# A minibinder for a BlaI/MecI/CopY family regulator

The target is a BlaI/MecI/CopY family transcriptional regulator from Dielma fastidiosa.

Target sequence: MTTIKRLPSAELNIMLVLWKTDKPVTAAYVMNQLKESQQKQLAITSVLTLLTRLSEKGFVEIDKSAKANLYSVLISEAEYSSLESKSVLEKFYGNSLTSLVSSLVNDEAISKQDINDLRDYLNNLHEED

Starting binder sequence: QLNFDFTPDQIARVEKLVKVYAEEAPKGDEARLRAKIKKAYKKEAGDIPLDEVYVLIAFFAKKYNLSSDQTMNFILLVEYFANQ

Backbone model:
Amino acid sequence: MTTIKRLPSAELNIMLVLWKTDKPVTAAYVMNQLKESQQKQLAITSVLTLLTRLSEKGFVEIDKSAKANLYSVLISEAEYSSLESKSVLEKFYGNSLTSLVSSLVNDEAISKQDINDLRDYLNNLHEED
Amino acid sequence: QLNFDFTPDQIARVEKLVKVYAEEAPKGDEARLRAKIKKAYKKEAGDIPLDEVYVLIAFFAKKYNLSSDQTMNFILLVEYFANQ
Repeated sequence: MTTIKRLPSAELNIMLVLWKTDKPVTAAYVMNQLKESQQKQLAITSVLTLLTRLSEKGFVEIDKSAKANLYSVLISEAEYSSLESKSVLEKFYGNSLTSLVSSLVNDEAISKQDINDLRDYLNNLHEED
Repeated sequence: QLNFDFTPDQIARVEKLVKVYAEEAPKGDEARLRAKIKKAYKKEAGDIPLDEVYVLIAFFAKKYNLSSDQTMNFILLVEYFANQ
């Protein structure tokens, strides 16, 4: 499993466009979708710079074989979301779901009515190692 | 960050394309604009990789006082004709 760093907002916005596509796309398509779907108007040179950075970070593949460069996803939205959640656990709670759940209950972020179900879930995690 | 190695010929040819857009876009005749850009793109920039054309368009857009909306519309139009 590769180490994935949290993306800056501008790069994440581009990944959000790419994760909605099933095909490789051009930089002009990304520029247009940022405007149309997110109401963010970026210059094409900014889009190209961000796509290059995403490629350097292993998120995007650039296909240069045709007249138009085509950009495609290397790291799925599910993969990114999973690794982001794991990074938060490791940073603040040492990868302990019990510590995270306790913090959320203490901050009233989750209901205590569900605590028995969470307890059962947490107790069963070790069975699958 | 962007590593394009533009030749003087590529720069000059894309500038010609940008000049056509800058001259025709204010005239408000969309059909004429599209016809002129199709011809100019095929002639001047049709063999240049598109990301390089886009960077040069953005560079010359400043020189020819194209707004951000004009520059975006121009790039999308070039994209359309490049895929014909």

Every complex described here is a computed model, and every binding outcome is a prediction rather than a measurement.

## Helix 4 and the target's Met31, Lys35 and Gln41

The first trial makes the replacement Asp69Glu in helix 4 of the binder, where Asp69 forms a salt bridge with the target's Lys35 and a hydrogen bond to its Gln41. Judged against the parent sequence, meaning the best design so far, the variant's predicted hold on the target is looser. Glu69 only grazes both partners, although the binder's Leu2 gains contact with the target's Thr49. The charge is unchanged, so the extra methylene probably carries the carboxylate out of position.

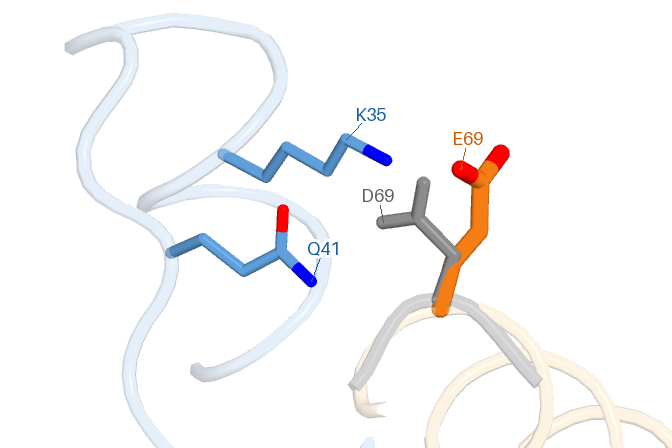
Asp69Glu beside the target's Lys35 and Gln41, with the old side chain in gray, the new one in orange and target residues in blue. Only one of the repeated predictions is pictured each time, with dashes for its possible hydrogen bonds; only those that persist from model to model count as bonds in the text.

The second trial combines Asp69Gln with Ile75Met, further along helix 4, where isoleucine packs against the target's Met31 and Ile44. With these replacements, binding is predicted to be severely compromised. The model finds no reliable placement for the binder. Removing the charge that pairs with Lys35 could be responsible, as could putting a longer chain into a hydrophobic contact, and the two effects cannot be separated.

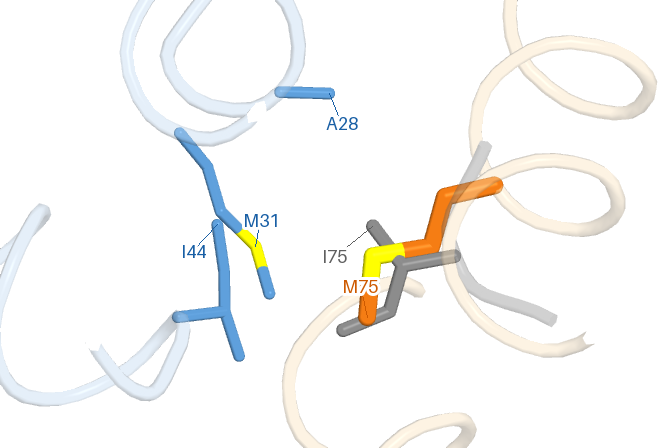
Ile75Met with the target's Ala28, Met31 and Ile44.

The third trial pairs Ile75Val with Ile48Met, in a binder loop that only brushes the target's Lys67. When both are applied, contact with the target is expected to strengthen, and the variant becomes the parent sequence. Val75 still packs against Met31 and Ile44, and Met48 remains marginal. A smaller branched side chain seems sufficient at position 75, but the contacts do not reveal which replacement helps.

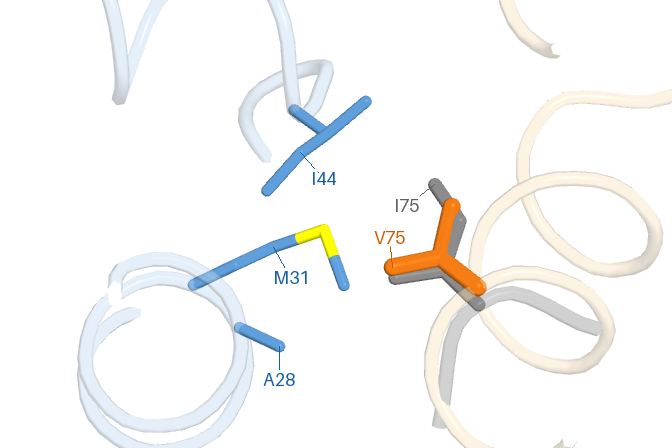
Ile75Val with the target's Ala28, Met31 and Ile44.

The fourth trial makes Met48Asn in the same loop and Met72Ile in helix 4, where methionine lies across the target's Met31, Asn32, Lys35 and Gln41. This variant is predicted to bind much more weakly than the parent sequence. Ile72 loses Asn32 while keeping the other partners, and Asn48 still barely reaches Lys67. A short, β-branched side chain may follow this surface less well than flexible methionine, though the loop replacement could also contribute.

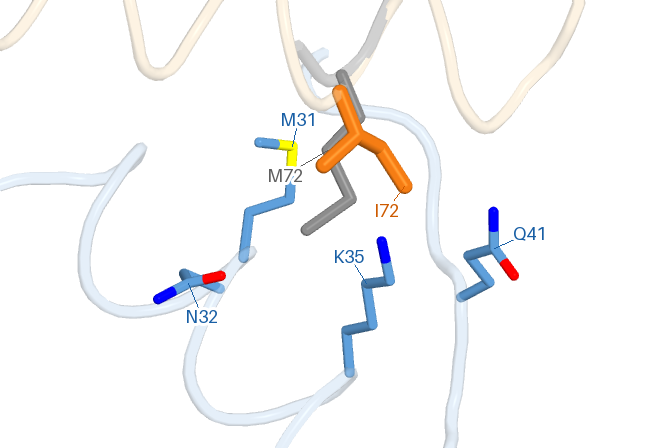
Met72Ile among the target's Met31, Asn32, Lys35 and Gln41.

The fifth trial introduces Ser68Asp near the start of helix 4, where serine makes only glancing contact with the target's Gln41. The variant is predicted to be a better binder than the parent sequence and takes its place. Residue 68 now forms a backbone hydrogen bond to Gln41. Since acidic residues tend to stabilize the first turn of a helix, aspartate may help by settling the local backbone.

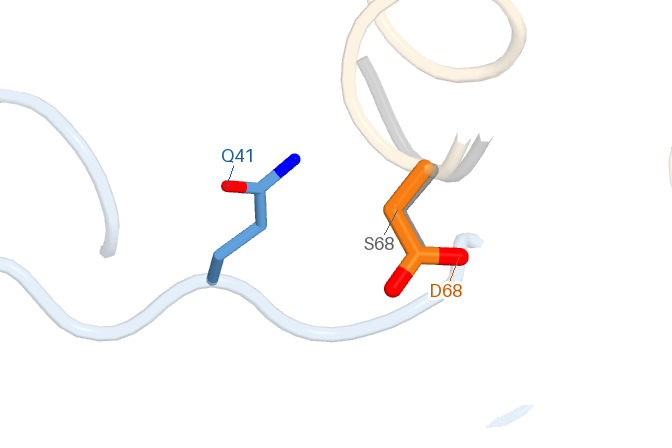
Ser68Asp next to the target's Gln41.

## The target's Lys67 loop and Thr26

The sixth trial joins Gln1Thr, at a terminus that skims the target's Thr52, with Leu50Gln in helix 3. The binder's Leu50 makes a backbone-to-backbone hydrogen bond with the target's Lys67 and packs against Lys67 and Ala68. Judged against the parent sequence, the modelled grip is far looser. The binder adopts a different pose, in which Thr1 has no steady contact and Gln50 merely grazes Thr52. A polar side chain may be a poor match for Ala68, though Gln1Thr cannot be excluded as a cause.

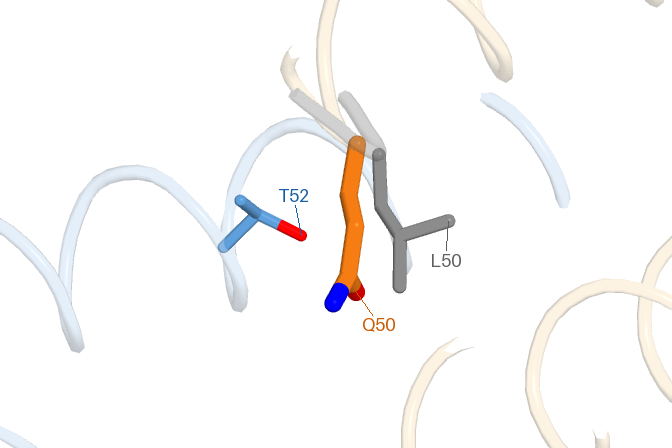
Leu50Gln near the target's Thr52, with the parent binder superimposed on the variant's pose.

The seventh trial makes Glu79Tyr in helix 4, where glutamate hydrogen-bonds to the target's Thr26 and rests against Thr26 and Ala28. If this replacement were made, binding would be expected to be badly impaired. No dependable pose emerges. The aromatic ring is likely too bulky for this spot and cannot reproduce the hydrogen bonding of a carboxylate.

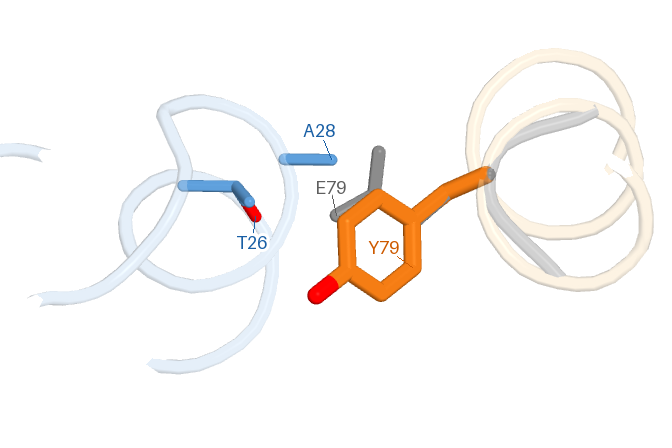
Glu79Tyr, superimposed on the parent's pose, with the target's Thr26 and Ala28.

The eighth trial tests Ala82Gln near the end of helix 4, where alanine lies just within reach of the target's Lys67. When it is applied, modelled contact with the target weakens sharply. The model cannot place the binder with any certainty. So light an original contact does not explain this, but there may be room for little more than a methyl group.

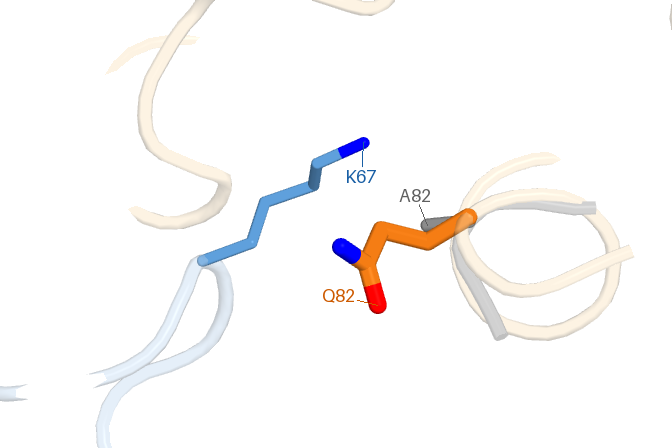
Ala82Gln, superimposed on the parent's pose, with the target's Lys67.

The ninth trial returns to the binder's contact with Thr26 and Ala28 through Glu79Asp. This variant is predicted to bind more strongly than the parent sequence, and it is carried forward. Asp79 keeps the hydrogen bond to Thr26 and the packing on Ala28, but no longer packs on Thr26. Elsewhere, the binder's Met72 settles against the target's Gln41, while its Leu50 stops packing on Lys67. Together with the tyrosine result, this suggests a site suited to a compact hydrogen-bond acceptor.

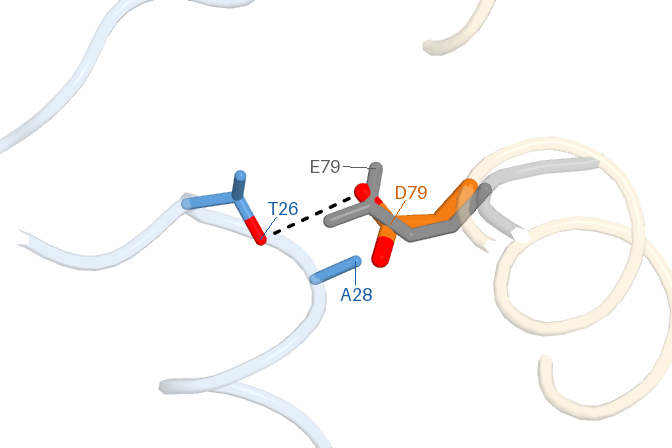
Glu79Asp with the target's Thr26 and Ala28.

## The target helix bearing Met31 and Asn32

The tenth trial makes Met72Leu, at a binder position that now packs against the target's Met31, Lys35 and Gln41. The variant is expected to be a worse binder than the parent sequence. Leucine touches the same residues, so the contacts give no clear reason. As with isoleucine, branching may spoil the fit, which would mean that hydrophobicity alone is not enough here.

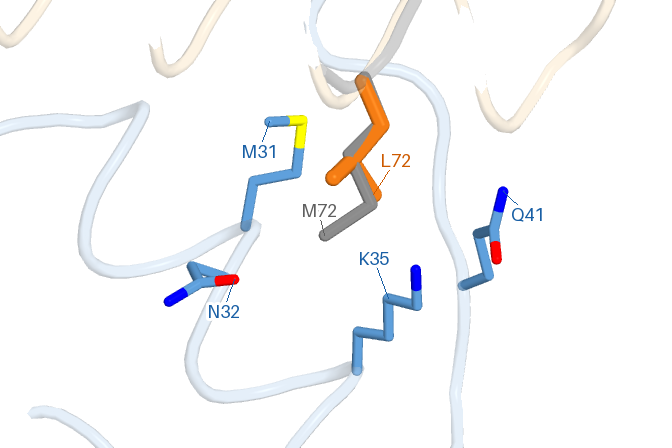
Met72Leu among the target's Met31, Asn32, Lys35 and Gln41.

The eleventh trial combines Asp68Ser with Leu76His, both in helix 4. In the current model Asp68 only brushes the target's Gln41, whereas Leu76 packs against Ala28, Met31 and Asn32. Judged against the parent sequence, the computed hold is much looser. Ser68 stays marginal, and His76 trades leucine's packing for a hydrogen bond to Asn32, while the binder's Val75 gains contact with Ala28. The new bond probably fails to repay the lost nonpolar contact, but undoing the favorable Ser68Asp may account for part of the decline.

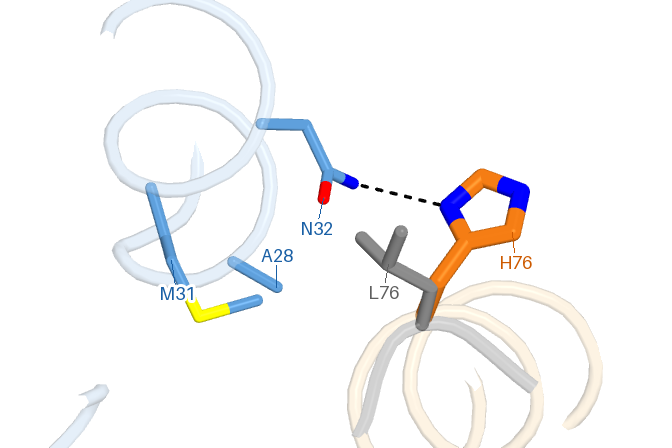
Leu76His with the target's Ala28, Met31 and Asn32.

## The Lys67 flank and the binder's helix 2

The twelfth trial makes Leu50Trp and Asp69Asn. In the parent model, Leu50 has its backbone bond to the target's Lys67 and packs on Ala68, and Asp69 hydrogen-bonds to Gln41. With both replacements, binding is predicted to suffer greatly. Trp50 keeps the backbone bond and spreads over Thr26, Lys67 and Ala68, but the binder's Asp79 loses its hydrogen bond to Thr26, and Asn69 barely reaches Lys35 or Gln41. The indole may crowd Asp79, while the neutral amide seems a poor substitute for a carboxylate.

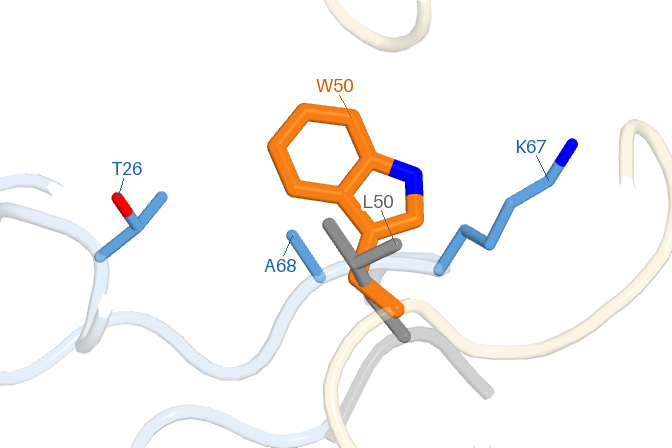
Leu50Trp with the target's Thr26, Lys67 and Ala68.

The thirteenth trial introduces Glu44Tyr in helix 2 and Phe60Tyr in helix 3, at binder positions with no lasting target contact. When they are applied, contact with the target is expected to persist essentially unchanged, and the parent sequence is retained. Neither tyrosine engages the target, which probably explains the indifference.

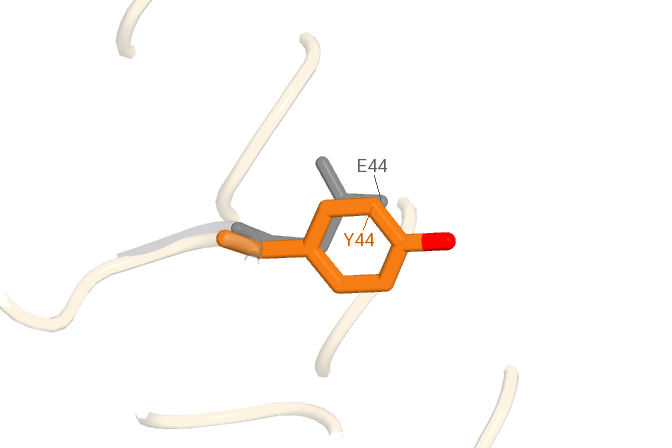
Glu44Tyr, with no target residue near enough to be drawn.

The fourteenth trial makes Tyr41Asp in helix 2, where tyrosine only skims the target's Lys67. This variant is predicted to show far weaker binding than the parent sequence. Asp41 has no steady target contact, and the pose shifts. The lost contact seems too small to explain this, so the ring may instead support the binder's own structure near the interface.

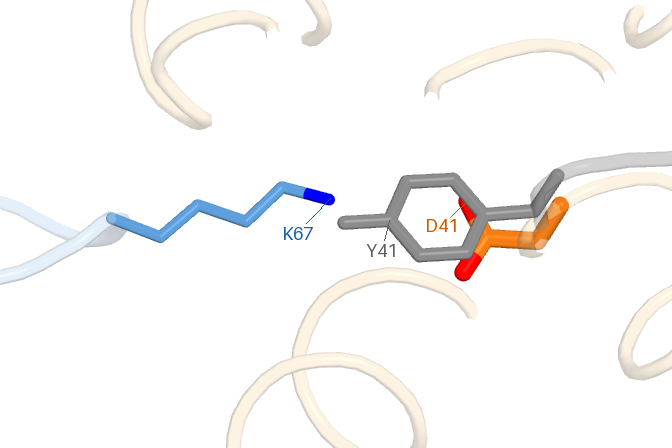
Tyr41Asp near the target's Lys67.

The fifteenth trial pairs Leu50Ala, at the binder's contact with Lys67 and Ala68, with Asn83Gln, where the end of helix 4 brushes the target's Thr26 and Ala68. The variant is predicted to be a better binder and becomes the parent sequence. Ala50 preserves both the backbone bond and the packing on Ala68, Gln83 grazes only Thr26, and the binder's Asp79 packs on Thr26 again. A methyl group appears adequate at position 50 and may leave Asp79 more room, although the gain belongs to the pair.

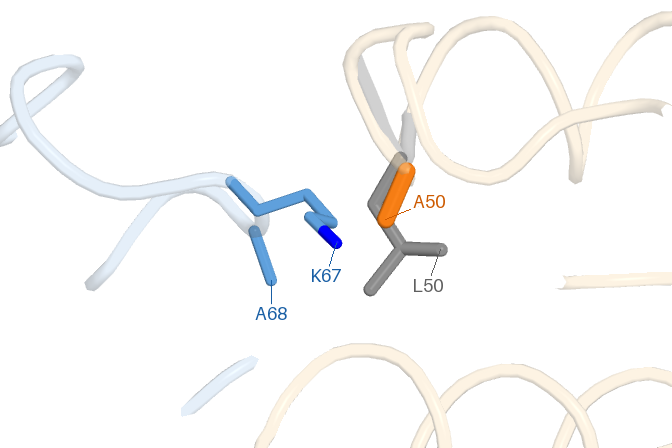
Leu50Ala with the target's Lys67 and Ala68.

## The target's Ile44 helix and the adjoining polar edge

The sixteenth trial combines Val55Ile in helix 3 with Asp69Phe. Val55 lightly touches the target's Thr45 and Leu48, while Asp69 forms its salt bridge with Lys35 and hydrogen bond to Gln41. Judged against the parent sequence, the predicted hold is looser. Ile55 packs on Leu48 and Phe69 on Lys35 and Gln41, but the binder's Met72 no longer packs on Gln41. The added nonpolar contact probably cannot make up for the lost polar bonds, though Val55Ile is not tested alone.

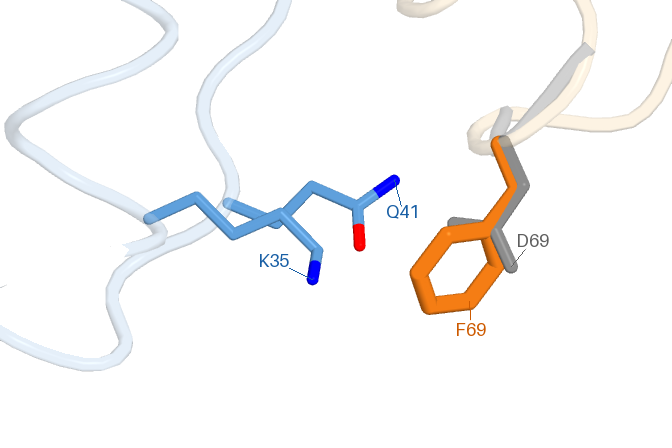
Asp69Phe with the target's Lys35 and Gln41.

The seventeenth trial makes Tyr54Asp in helix 3, where the ring packs against the target's Ala28 and Ile44, together with Gln83Leu, at the faint contact with Thr26. If both were made, binding would be expected to be heavily compromised. No trustworthy complex is obtained. Exchanging an aromatic ring for a short, charged group against a nonpolar surface is the likelier cause, but Leu83 may share the blame.

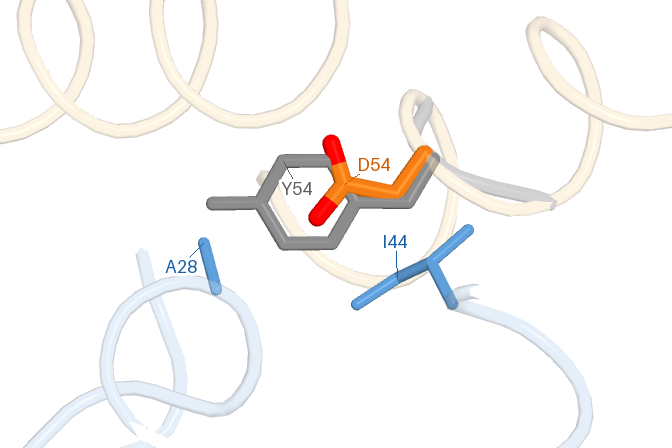
Tyr54Asp, superimposed on the parent's pose, with the target's Ala28 and Ile44.

The eighteenth trial tests Met72Asp, where the binder's methionine lies against the target's Met31, Asn32, Lys35 and Gln41. When it is applied, predicted binding stays about the same, and the parent sequence is kept. Asp72 loses Asn32 but still packs on Met31, and it forms a salt bridge with Lys35 and a hydrogen bond to Gln41. These polar bonds seem to offset the lost packing, a compensation unavailable to leucine or isoleucine.

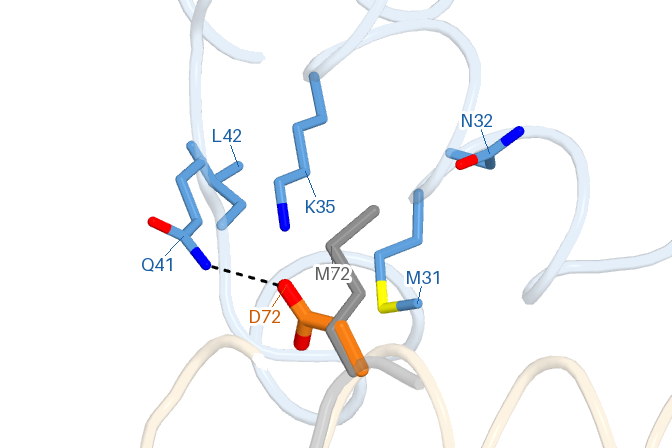
Met72Asp among the target's Met31, Asn32, Lys35, Gln41 and Leu42.

## The complete interface

The best design comes from the fifteenth trial and carries Ile48Met, Leu50Ala, Ser68Asp, Ile75Val, Glu79Asp and Asn83Gln. It is predicted to bind far better than the starting design, and its interface is modelled with confidence.

Final binder sequence: QLNFDFTPDQIARVEKLVKVYAEEAPKGDEARLRAKIKKAYKKEAGDMPADEVYVLIAFFAKKYNLSDDQTMNFVLLVDYFAQQ

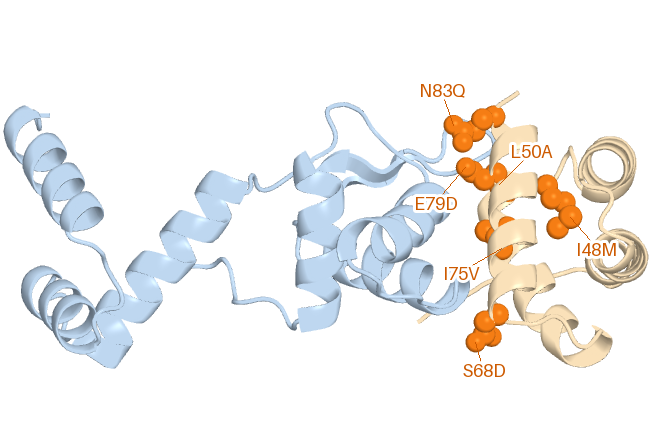
The final complex, with the target in pale blue, the binder in pale orange and side chains that differ from the start as orange spheres.

The predictions favor a binder that covers the target's Ala28, Met31 and Ile44 with aromatic and aliphatic side chains, here Tyr54, Val75 and Leu76. Around this patch they favor short carboxylates: Asp69 for the target's Lys35 and Gln41, Asp79 for its Thr26, and Asp68 near the start of helix 4. Binder position 72 accepts either flexible methionine or an aspartate that engages Lys35 and Gln41.

The target's Lys67 is held by backbone hydrogen bonds from the binder's Gly46 and Ala50, and small side chains appear to suit positions 50 and 82 beside it. The binder's Asp51 hydrogen-bonds to the target's Asn69 and Tyr71, and its Leu2 packs on Thr45 and Leu48, though neither is tested by replacement.

The predictions argue against lengthening Asp69, placing tyrosine at 79 or glutamine at 82, putting a branched hydrophobic residue at 72, or exchanging Tyr41 for aspartate. With less certainty, because the replacements come in pairs, they also disfavor neutral residues at 69, tryptophan or glutamine at 50, aspartate at 54 and histidine at 76.